Mutations in a minibinder against a Sphingobacterium ferric uptake regulator family protein

The target is a ferric uptake regulator family protein from Sphingobacterium, possibly a single domain of it.

Target sequence: MRYNKTQQAILSVLEARAQPIYADDIFMQLNTVTKCHSYAAIYRNIQVLCEEGIIIAEKSTTARRKTLQIVHQK

Starting binder sequence: SEKEDIEVVRKLKKIFKMPGNNKKERKEVVRNLILFSNESIKEQIEFIKDLIKNAKKLYKKEGSETIKEIIEIMKEVKKEFEEELKAQ

Structure prediction before any mutation:
């Protein structure tokens, strides 16, 4: 039980996606039925997961926003 | 680019229309979107200036009251970033 509920939800969304996505896509998907996660809470937990090396945030020279994806390491 | 900025504004429109969001939470969405993607206060101000410009273009085309609210909230956030820059 290394991950809290919000972190588990973020990772589940990213695991199901074949491609990198934006944080706002995660927010919309997690809150589609009922509002369970604030964007601020999602942002904070994305930062934690990035700092731990579990996910990576990347920004190309033309992008205004960073994309997110899981770092697969074992 | 203008196309990417419009895409951001359209995503904000969808988020603002989701139930359960109040003004404080909508403002936090805007703040976090800018903060997450930019490291310096000057870059944050430039990004939000461009978003406001392109949101106004979209408002002229569509007339959406939600986009009007997005513009007003982005202006508030920009002012807060500008005040923080002055305090440095």
């Amino acid at each position: 039980m290394r991950y809290n509920k919000t972190q588990q939800a973020i990772l589940s969304v990213l695991e199901a996606r074949a491609q990198p996505i934006y944080a706002d896509d995660i927010f919309m998907q997690l809150n589609t039925v009922t509002k369970c996660h604030s964007y601020a809470a999602i942002y904070r937990n994305i930062q934690v997961l990035c700092e731990e090396g579990i996910i990576i945030a990347e920004k190309s020279t033309t992008a205004r926003r960073k994309t997110l994806q899981i770092v697969h390491q074992k | 680019s203008e196309k990417e900025d419009i895409e951001v504004v359209r995503k904000l429109k969808k988020i603002f229309k989701m139930p359960g969001n109040n003004k404080k939470e909508r403002k936090e969405v805007v703040r976090n979107l800018i903060l997450f993607s930019n490291e310096s206060i000057k870059e944050q101000i430039e990004f939000i200036k461009d978003l406001i410009k392109n949101a106004k273009k979209l408002y002229k085309k569509e007339g959406s009251e939600t986009i009007k609210e997005i513009i007003e909230i982005m202006k508030e956030v920009k002012k807060e970033f500008e005040e923080e820059l002055k305090a440095q």

All structures here are computed models, and every effect on binding is a prediction rather than a measurement.

The first variant carries M18K, in a binder loop where methionine lies against target F27, M28 and N31. It ranks level with the starting design, which remains the baseline. The lysine stays on target M28 and hydrogen bonds to the backbone of M28 and L30, so new polar contacts may offset the lost packing.

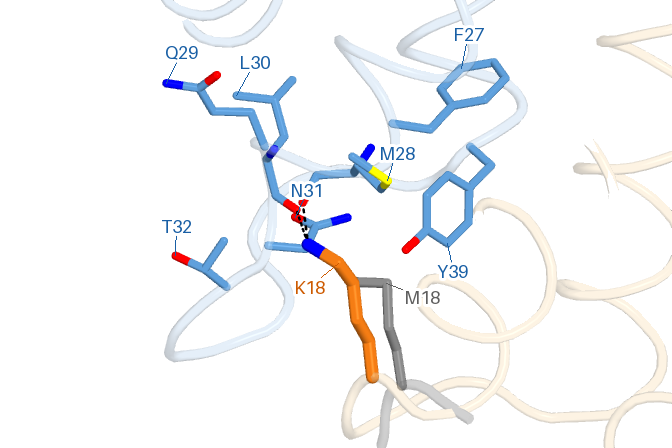
M18K near target F27, M28, L30 and N31, with the old side chain in gray, the new one in orange and target residues in blue. The close-ups each come from a single predicted structure, whose polar contacts are dashed; the text goes by what most predictions agree on, which may be fewer bonds.

D50N removes the charge from a residue in binder helix 3 that forms a salt bridge with target R64. Predicted binding is essentially unchanged. The asparagine only grazes R64, suggesting that this salt bridge is dispensable on its own.

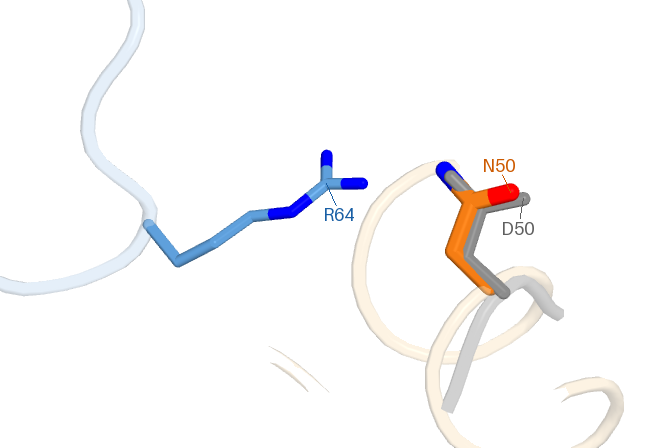
D50N beside target R64.

V8K replaces a valine in binder helix 1 that rests on target R65. This variant ranks worse, and the binder shifts on the target. The lysine forms salt bridges with target D24 and D25 and touches M28, but sits near the like charge of R65. Binder K11 loses its own bridges to those aspartates, so the new lysine probably displaces an existing pairing rather than adding to it.

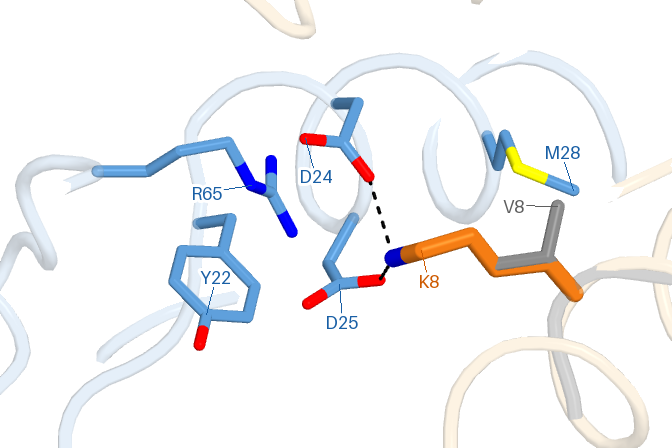
V8K with target D24, D25, M28 and R65, showing the old binder laid onto the new pose.

L35I+F47N changes a leucine in binder helix 2 with no lasting target contact and a helix 3 phenylalanine that lies against target R64. The ranking hardly moves. I35 also stays clear of the target, and N47 makes little contact with R64. Binder D5 and S37 gain contacts with that arginine, which may compensate for the missing ring.

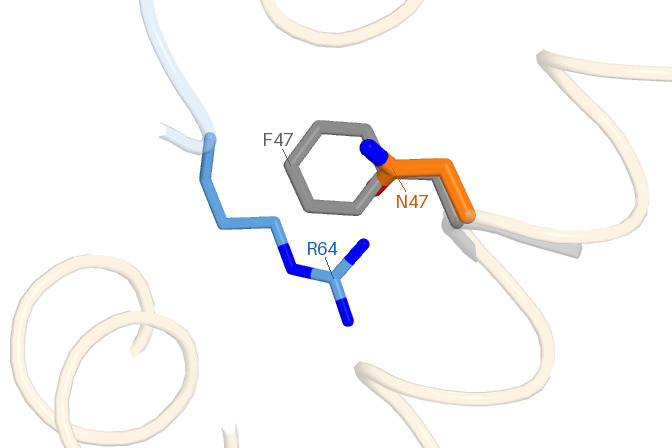
F47N beside target R64.

N32M alters a residue in binder helix 2 that touches target Y43. Predicted binding stays about the same. Methionine spreads across target F27, Y39, A40 and Y43, a surface suited to a nonpolar side chain. However, binder I15 leaves F27, and binder G20 and N21 lose their hydrogen bonds to target K35, possibly cancelling the gain.

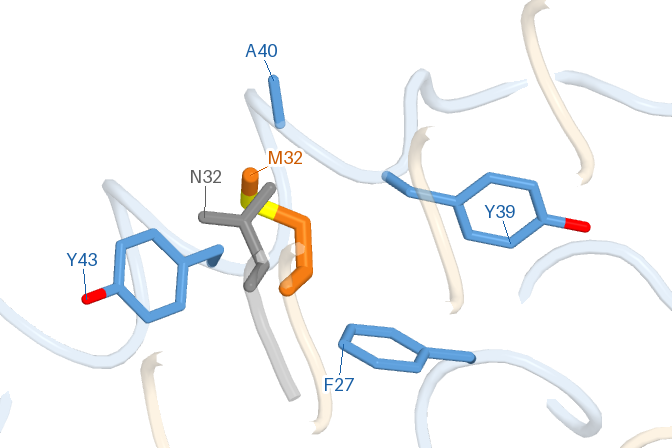
N32M among target F27, Y39, A40 and Y43.

S37N changes a serine in binder helix 2 that contacts target R65 and makes a backbone hydrogen bond with target K59. The variant ranks better and becomes the baseline. Asparagine preserves both interactions and adds a hydrogen bond to the backbone of target K66, while binder F36 gains contact with target A23. The slightly longer polar side chain probably helps by reaching a backbone partner that serine misses.

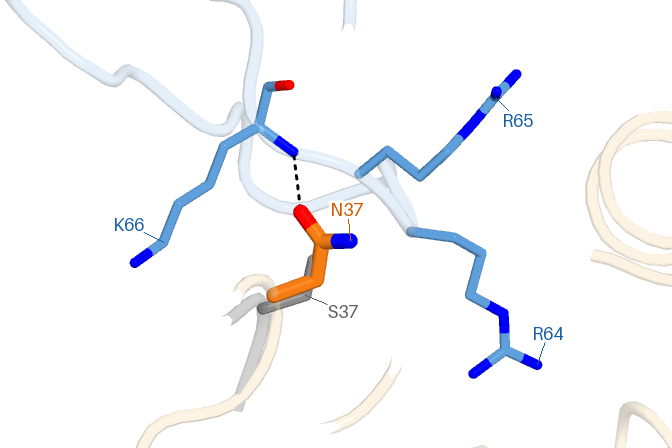
S37N alongside target R64, R65 and K66.

S1K+F36E combines mutations at the binder's N-terminus, which only brushes target R64, and in helix 2. There, F36 nestles among target A23, Y43, I46, Q47, K66 and L68 and makes a backbone hydrogen bond with K66. Predicted binding is weaker. E36 retains only marginal contacts, binder N37 loses its bond to target K59, and K1 brings a positive charge near R64. Replacing a ring with a carboxylate in a largely hydrophobic site is the likelier cause, although the mutations are not separated.

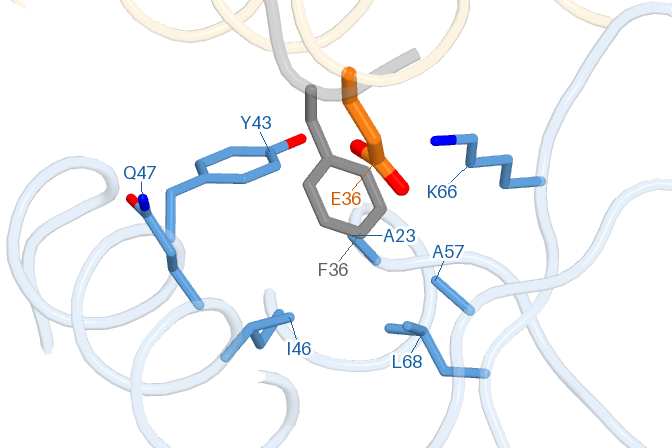
F36E among target A23, Y43, I46, K66 and L68.

F47W enlarges the binder ring that rests on target R64. It ranks on a par with the baseline. Tryptophan lies against the same arginine and finds no further partner, so the added surface appears to go unused.

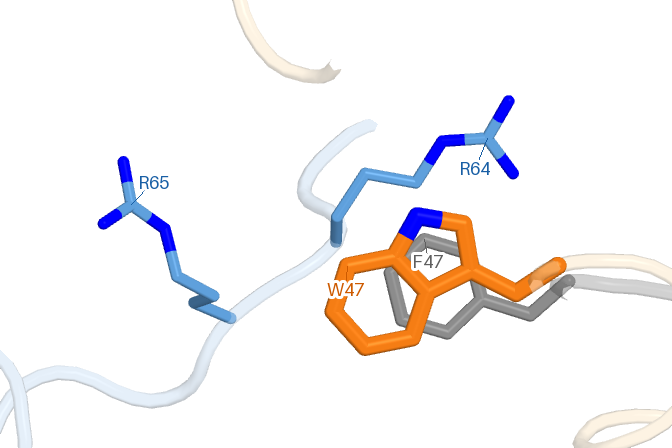
F47W near target R64 and R65.

In D5Y+L35P, the binder's original aspartate forms a salt bridge with target R64, and its leucine skims target Y43. The pair ranks worse. Y5 lies against R64 and hydrogen bonds to it, P35 makes no persistent target contact, and binder D50 loses its own bridge to R64. The loss of both charge pairs could be responsible, as could a proline straining helix 2 just before binder F36.

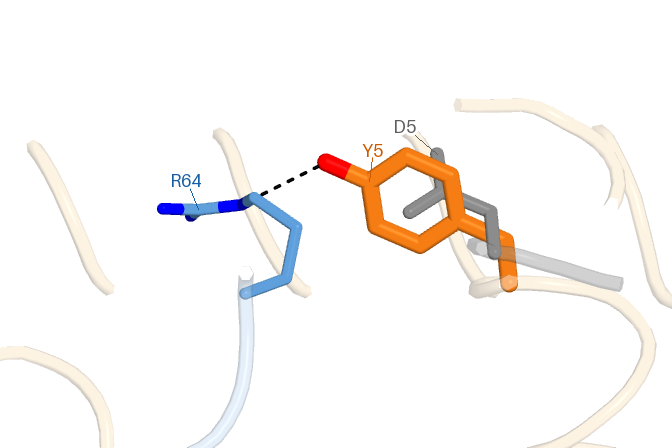
D5Y beside target R64.

N37Y replaces the binder asparagine that touches target R65 and hydrogen bonds with K59 and the K66 backbone. Predicted binding weakens. Tyrosine contacts target A23, R65 and K66 and forms hydrogen bonds with A23 and D24, but those to K59 and K66 disappear. The new bonds apparently do not make up for the ones that the compact asparagine supports.

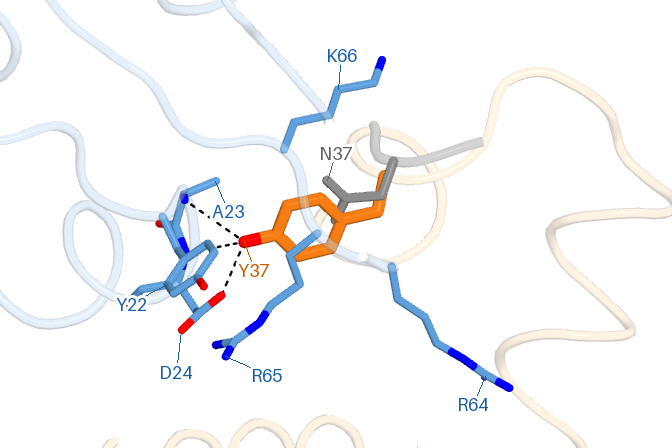
N37Y with target A23, D24, R65 and K66.

L35R+N37S changes the binder leucine at the edge of target Y43 and returns the asparagine that contacts target K59, R65 and K66 to serine. This variant ranks worse than the baseline. R35 finds no stable partner, and S37 keeps only the backbone hydrogen bond with K59. The result agrees with the earlier advantage of asparagine over serine, though the new arginine may also contribute.

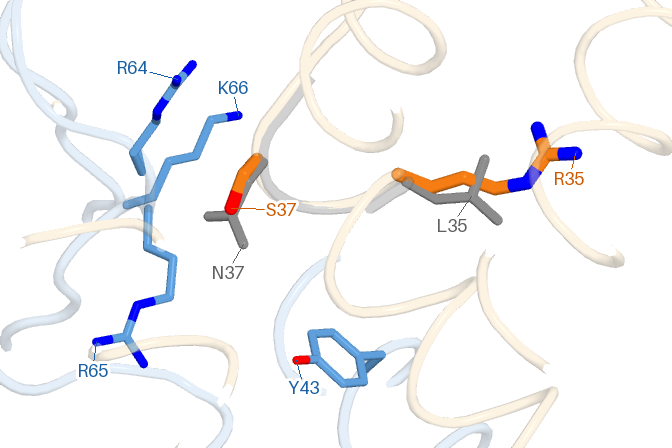
L35R+N37S with target Y43, R64, R65 and K66.

E4D shortens a residue in binder helix 1 that touches target A63 and R64 and hydrogen bonds to the R64 backbone. There is no appreciable change in rank. Aspartate retains only the packing against R64, so the other interactions seem to matter little.

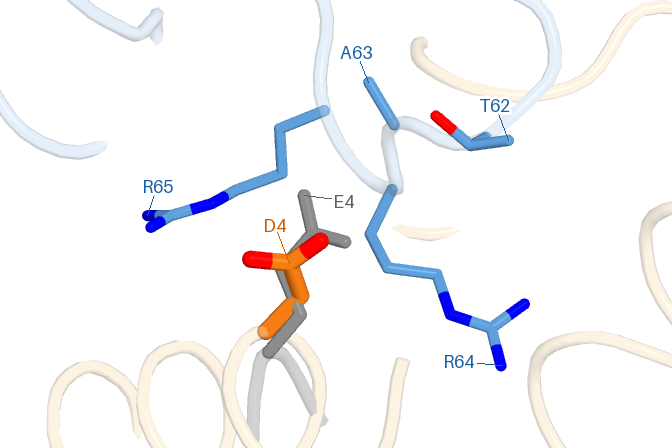
E4D near target A63 and R64.

N21W alters a binder loop residue that makes only slight contact with target K35. Predicted binding is stronger, and the mutation joins S37N in the baseline. Tryptophan lies against target F27, N31, K35 and S38. Its broad ring probably helps by covering surface that asparagine leaves open, with the aromatic F27 and the aliphatic part of K35 as suitable partners.

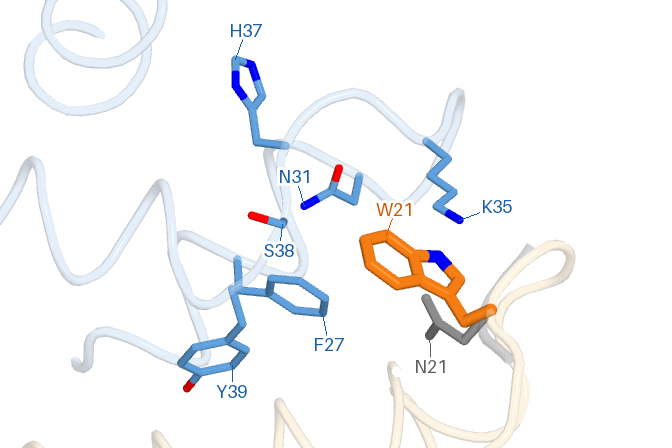
N21W among target F27, N31, K35 and S38.

M18L+N32L changes the binder methionine, now touching target F27 and N31, and the binder asparagine, now touching target Y39 and Y43. The pair ranks better, and both mutations are carried forward. L18 rests on target M28, which binder K11 and I15 no longer touch. L32 contacts target Y39, A40 and Y43, and binder L33 gains contact with target D24. Leucine plausibly suits the two tyrosine rings, but neither mutation is tested alone, and the neutral N32M shows that hydrophobicity here does not guarantee a gain.

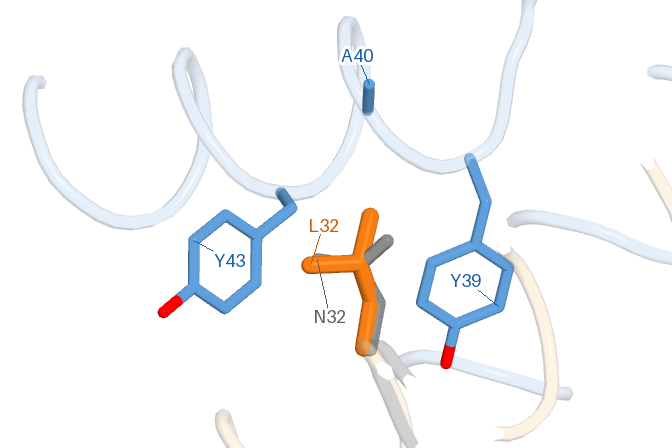
N32L against target Y39, A40 and Y43.

L32A+F36L reduces two side chains on binder helix 2, the leucine against target Y39, A40 and Y43 and the phenylalanine against target A23, Y43, I46, K66 and L68. Predicted binding is weaker. A32 reaches only Y39, while L36 packs only against Y43 and keeps the backbone hydrogen bond with K66. The smaller residues probably leave this hydrophobic surface underfilled, though the share of each is unknown.

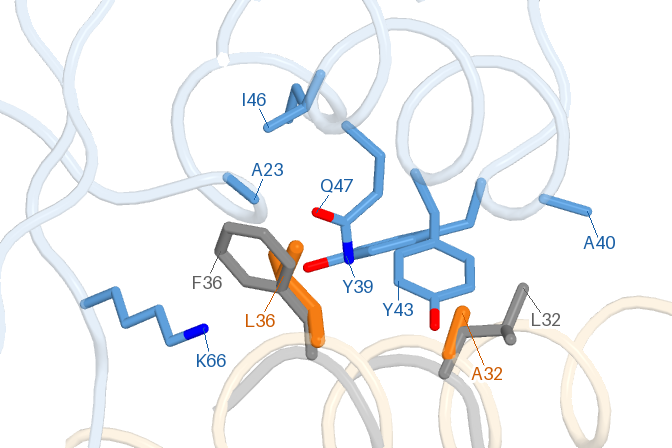
L32A+F36L with target A23, Y39, A40, Y43, I46 and K66.

L35E places a negative charge where the binder leucine just brushes target Y43. The variant ranks alongside the baseline. Glutamate makes similarly slight contact, consistent with a position at the margin of the interface.

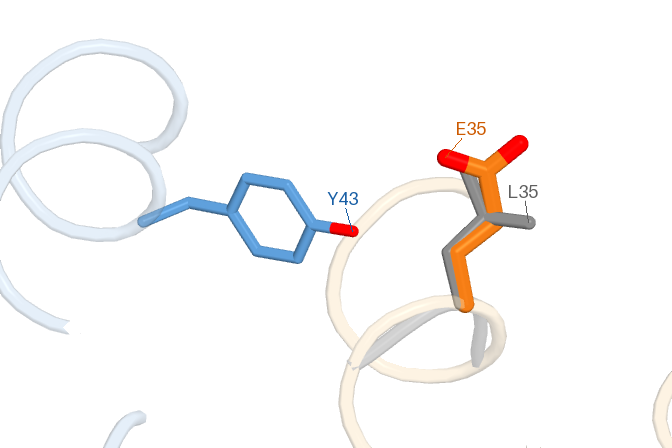
L35E near target Y43.

V8I+K14E changes two residues in binder helix 1, the valine on target R65 and the lysine on target M28. Predicted binding shows no real change. I8 extends to target R64 as well as R65, and E14 still lies against M28. That contact probably uses the aliphatic stem common to lysine and glutamate, which would explain why reversing the charge is tolerated.

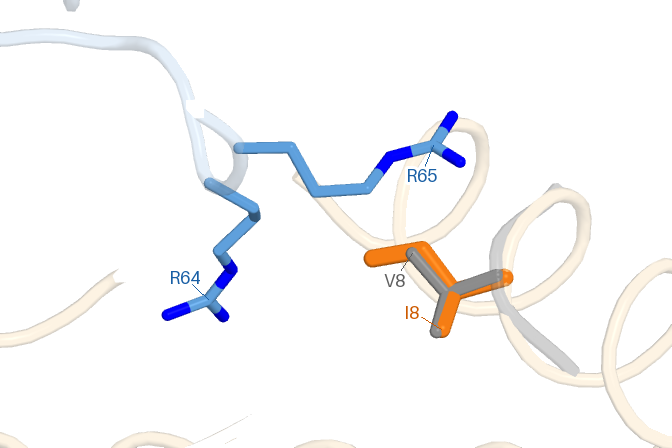
V8I, from V8I+K14E, beside target R64 and R65.

V8I alone adds a methylene group to the binder valine that contacts target R65. Its rank matches the baseline. Isoleucine again touches both target arginines, while binder L33 loses contact with target D24. The neutral result suggests that the preceding pair conceals no large opposing effects.

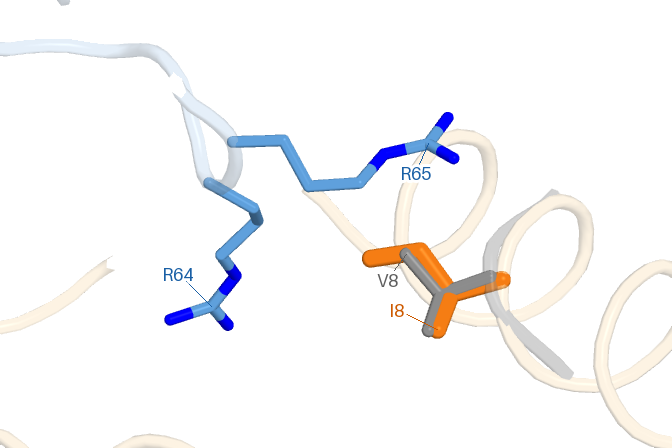
V8I alone beside target R64 and R65.

E7L+F36W replaces a binder glutamate that forms a salt bridge with target R65 and the phenylalanine set among target A23, Y43, I46, K66 and L68. The ranking is about the same. L7 scarcely reaches R65. W36 keeps Y43, I46 and K66, including the backbone hydrogen bond, and exchanges A23 and L68 for target Q47 and A57. The site seems to accept a larger aromatic residue, although opposing effects of the two mutations cannot be excluded.

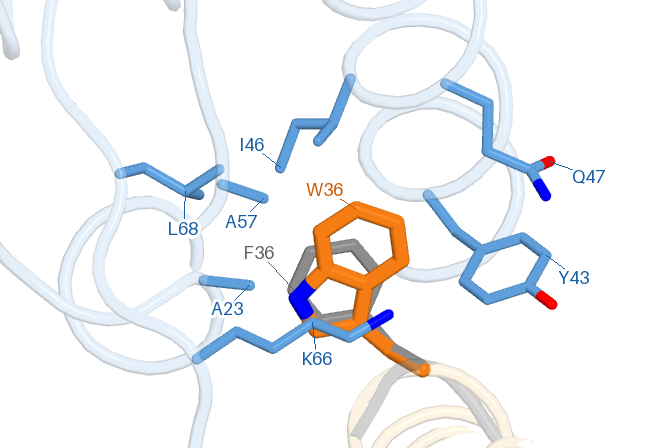
F36W among target A23, Y43, I46, Q47, A57, K66 and L68.

The best design overall carries M18L+N21W+N32L+S37N. It ranks far better than the starting design, and its interface is predicted with confidence.

Final binder sequence: SEKEDIEVVRKLKKIFKLPGWNKKERKEVVRLLILFNNESIKEQIEFIKDLIKNAKKLYKKEGSETIKEIIEIMKEVKKEFEEELKAQ

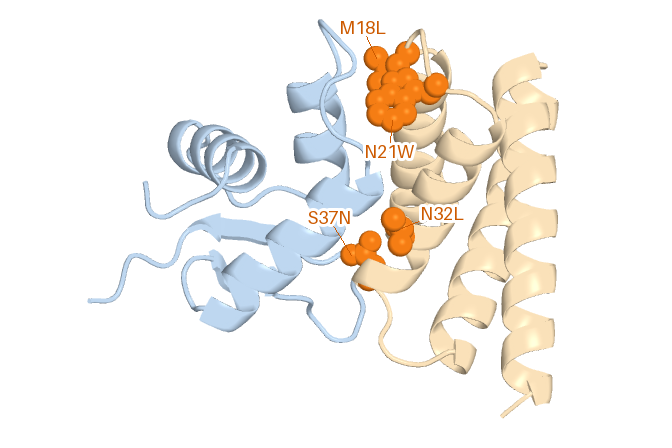
The final complex, with the target in pale blue, the binder in pale orange and side chains that differ from the start as orange spheres.

The predictions favor a binder that covers the target's hydrophobic patches and hydrogen bonds to the backbone nearby. On binder helix 2, they favor an aromatic residue at position 36 against target Y43, I46 and K66, and a compact asparagine at 37 that supports bonds to target K59 and K66. In the binder loop, they favor tryptophan at 21 over target F27, N31, K35 and S38. Leucines at binder positions 18 and 32 are favored as a pair, facing target M28 and the Y39, A40 and Y43 surface, respectively.

Acidic binder residues complement target R64 and R65, but the salt bridges from binder positions 7 and 50 appear individually dispensable. Binder positions 4, 14 and 47 tolerate the replacements tried, and position 8 accepts valine or isoleucine. The predictions disfavor lysine at binder position 8 and serine or tyrosine at 37. On the less direct evidence of paired mutations, they also argue against a negative charge at 36, shrinking 32 and 36 together, and proline at 35 within helix 2.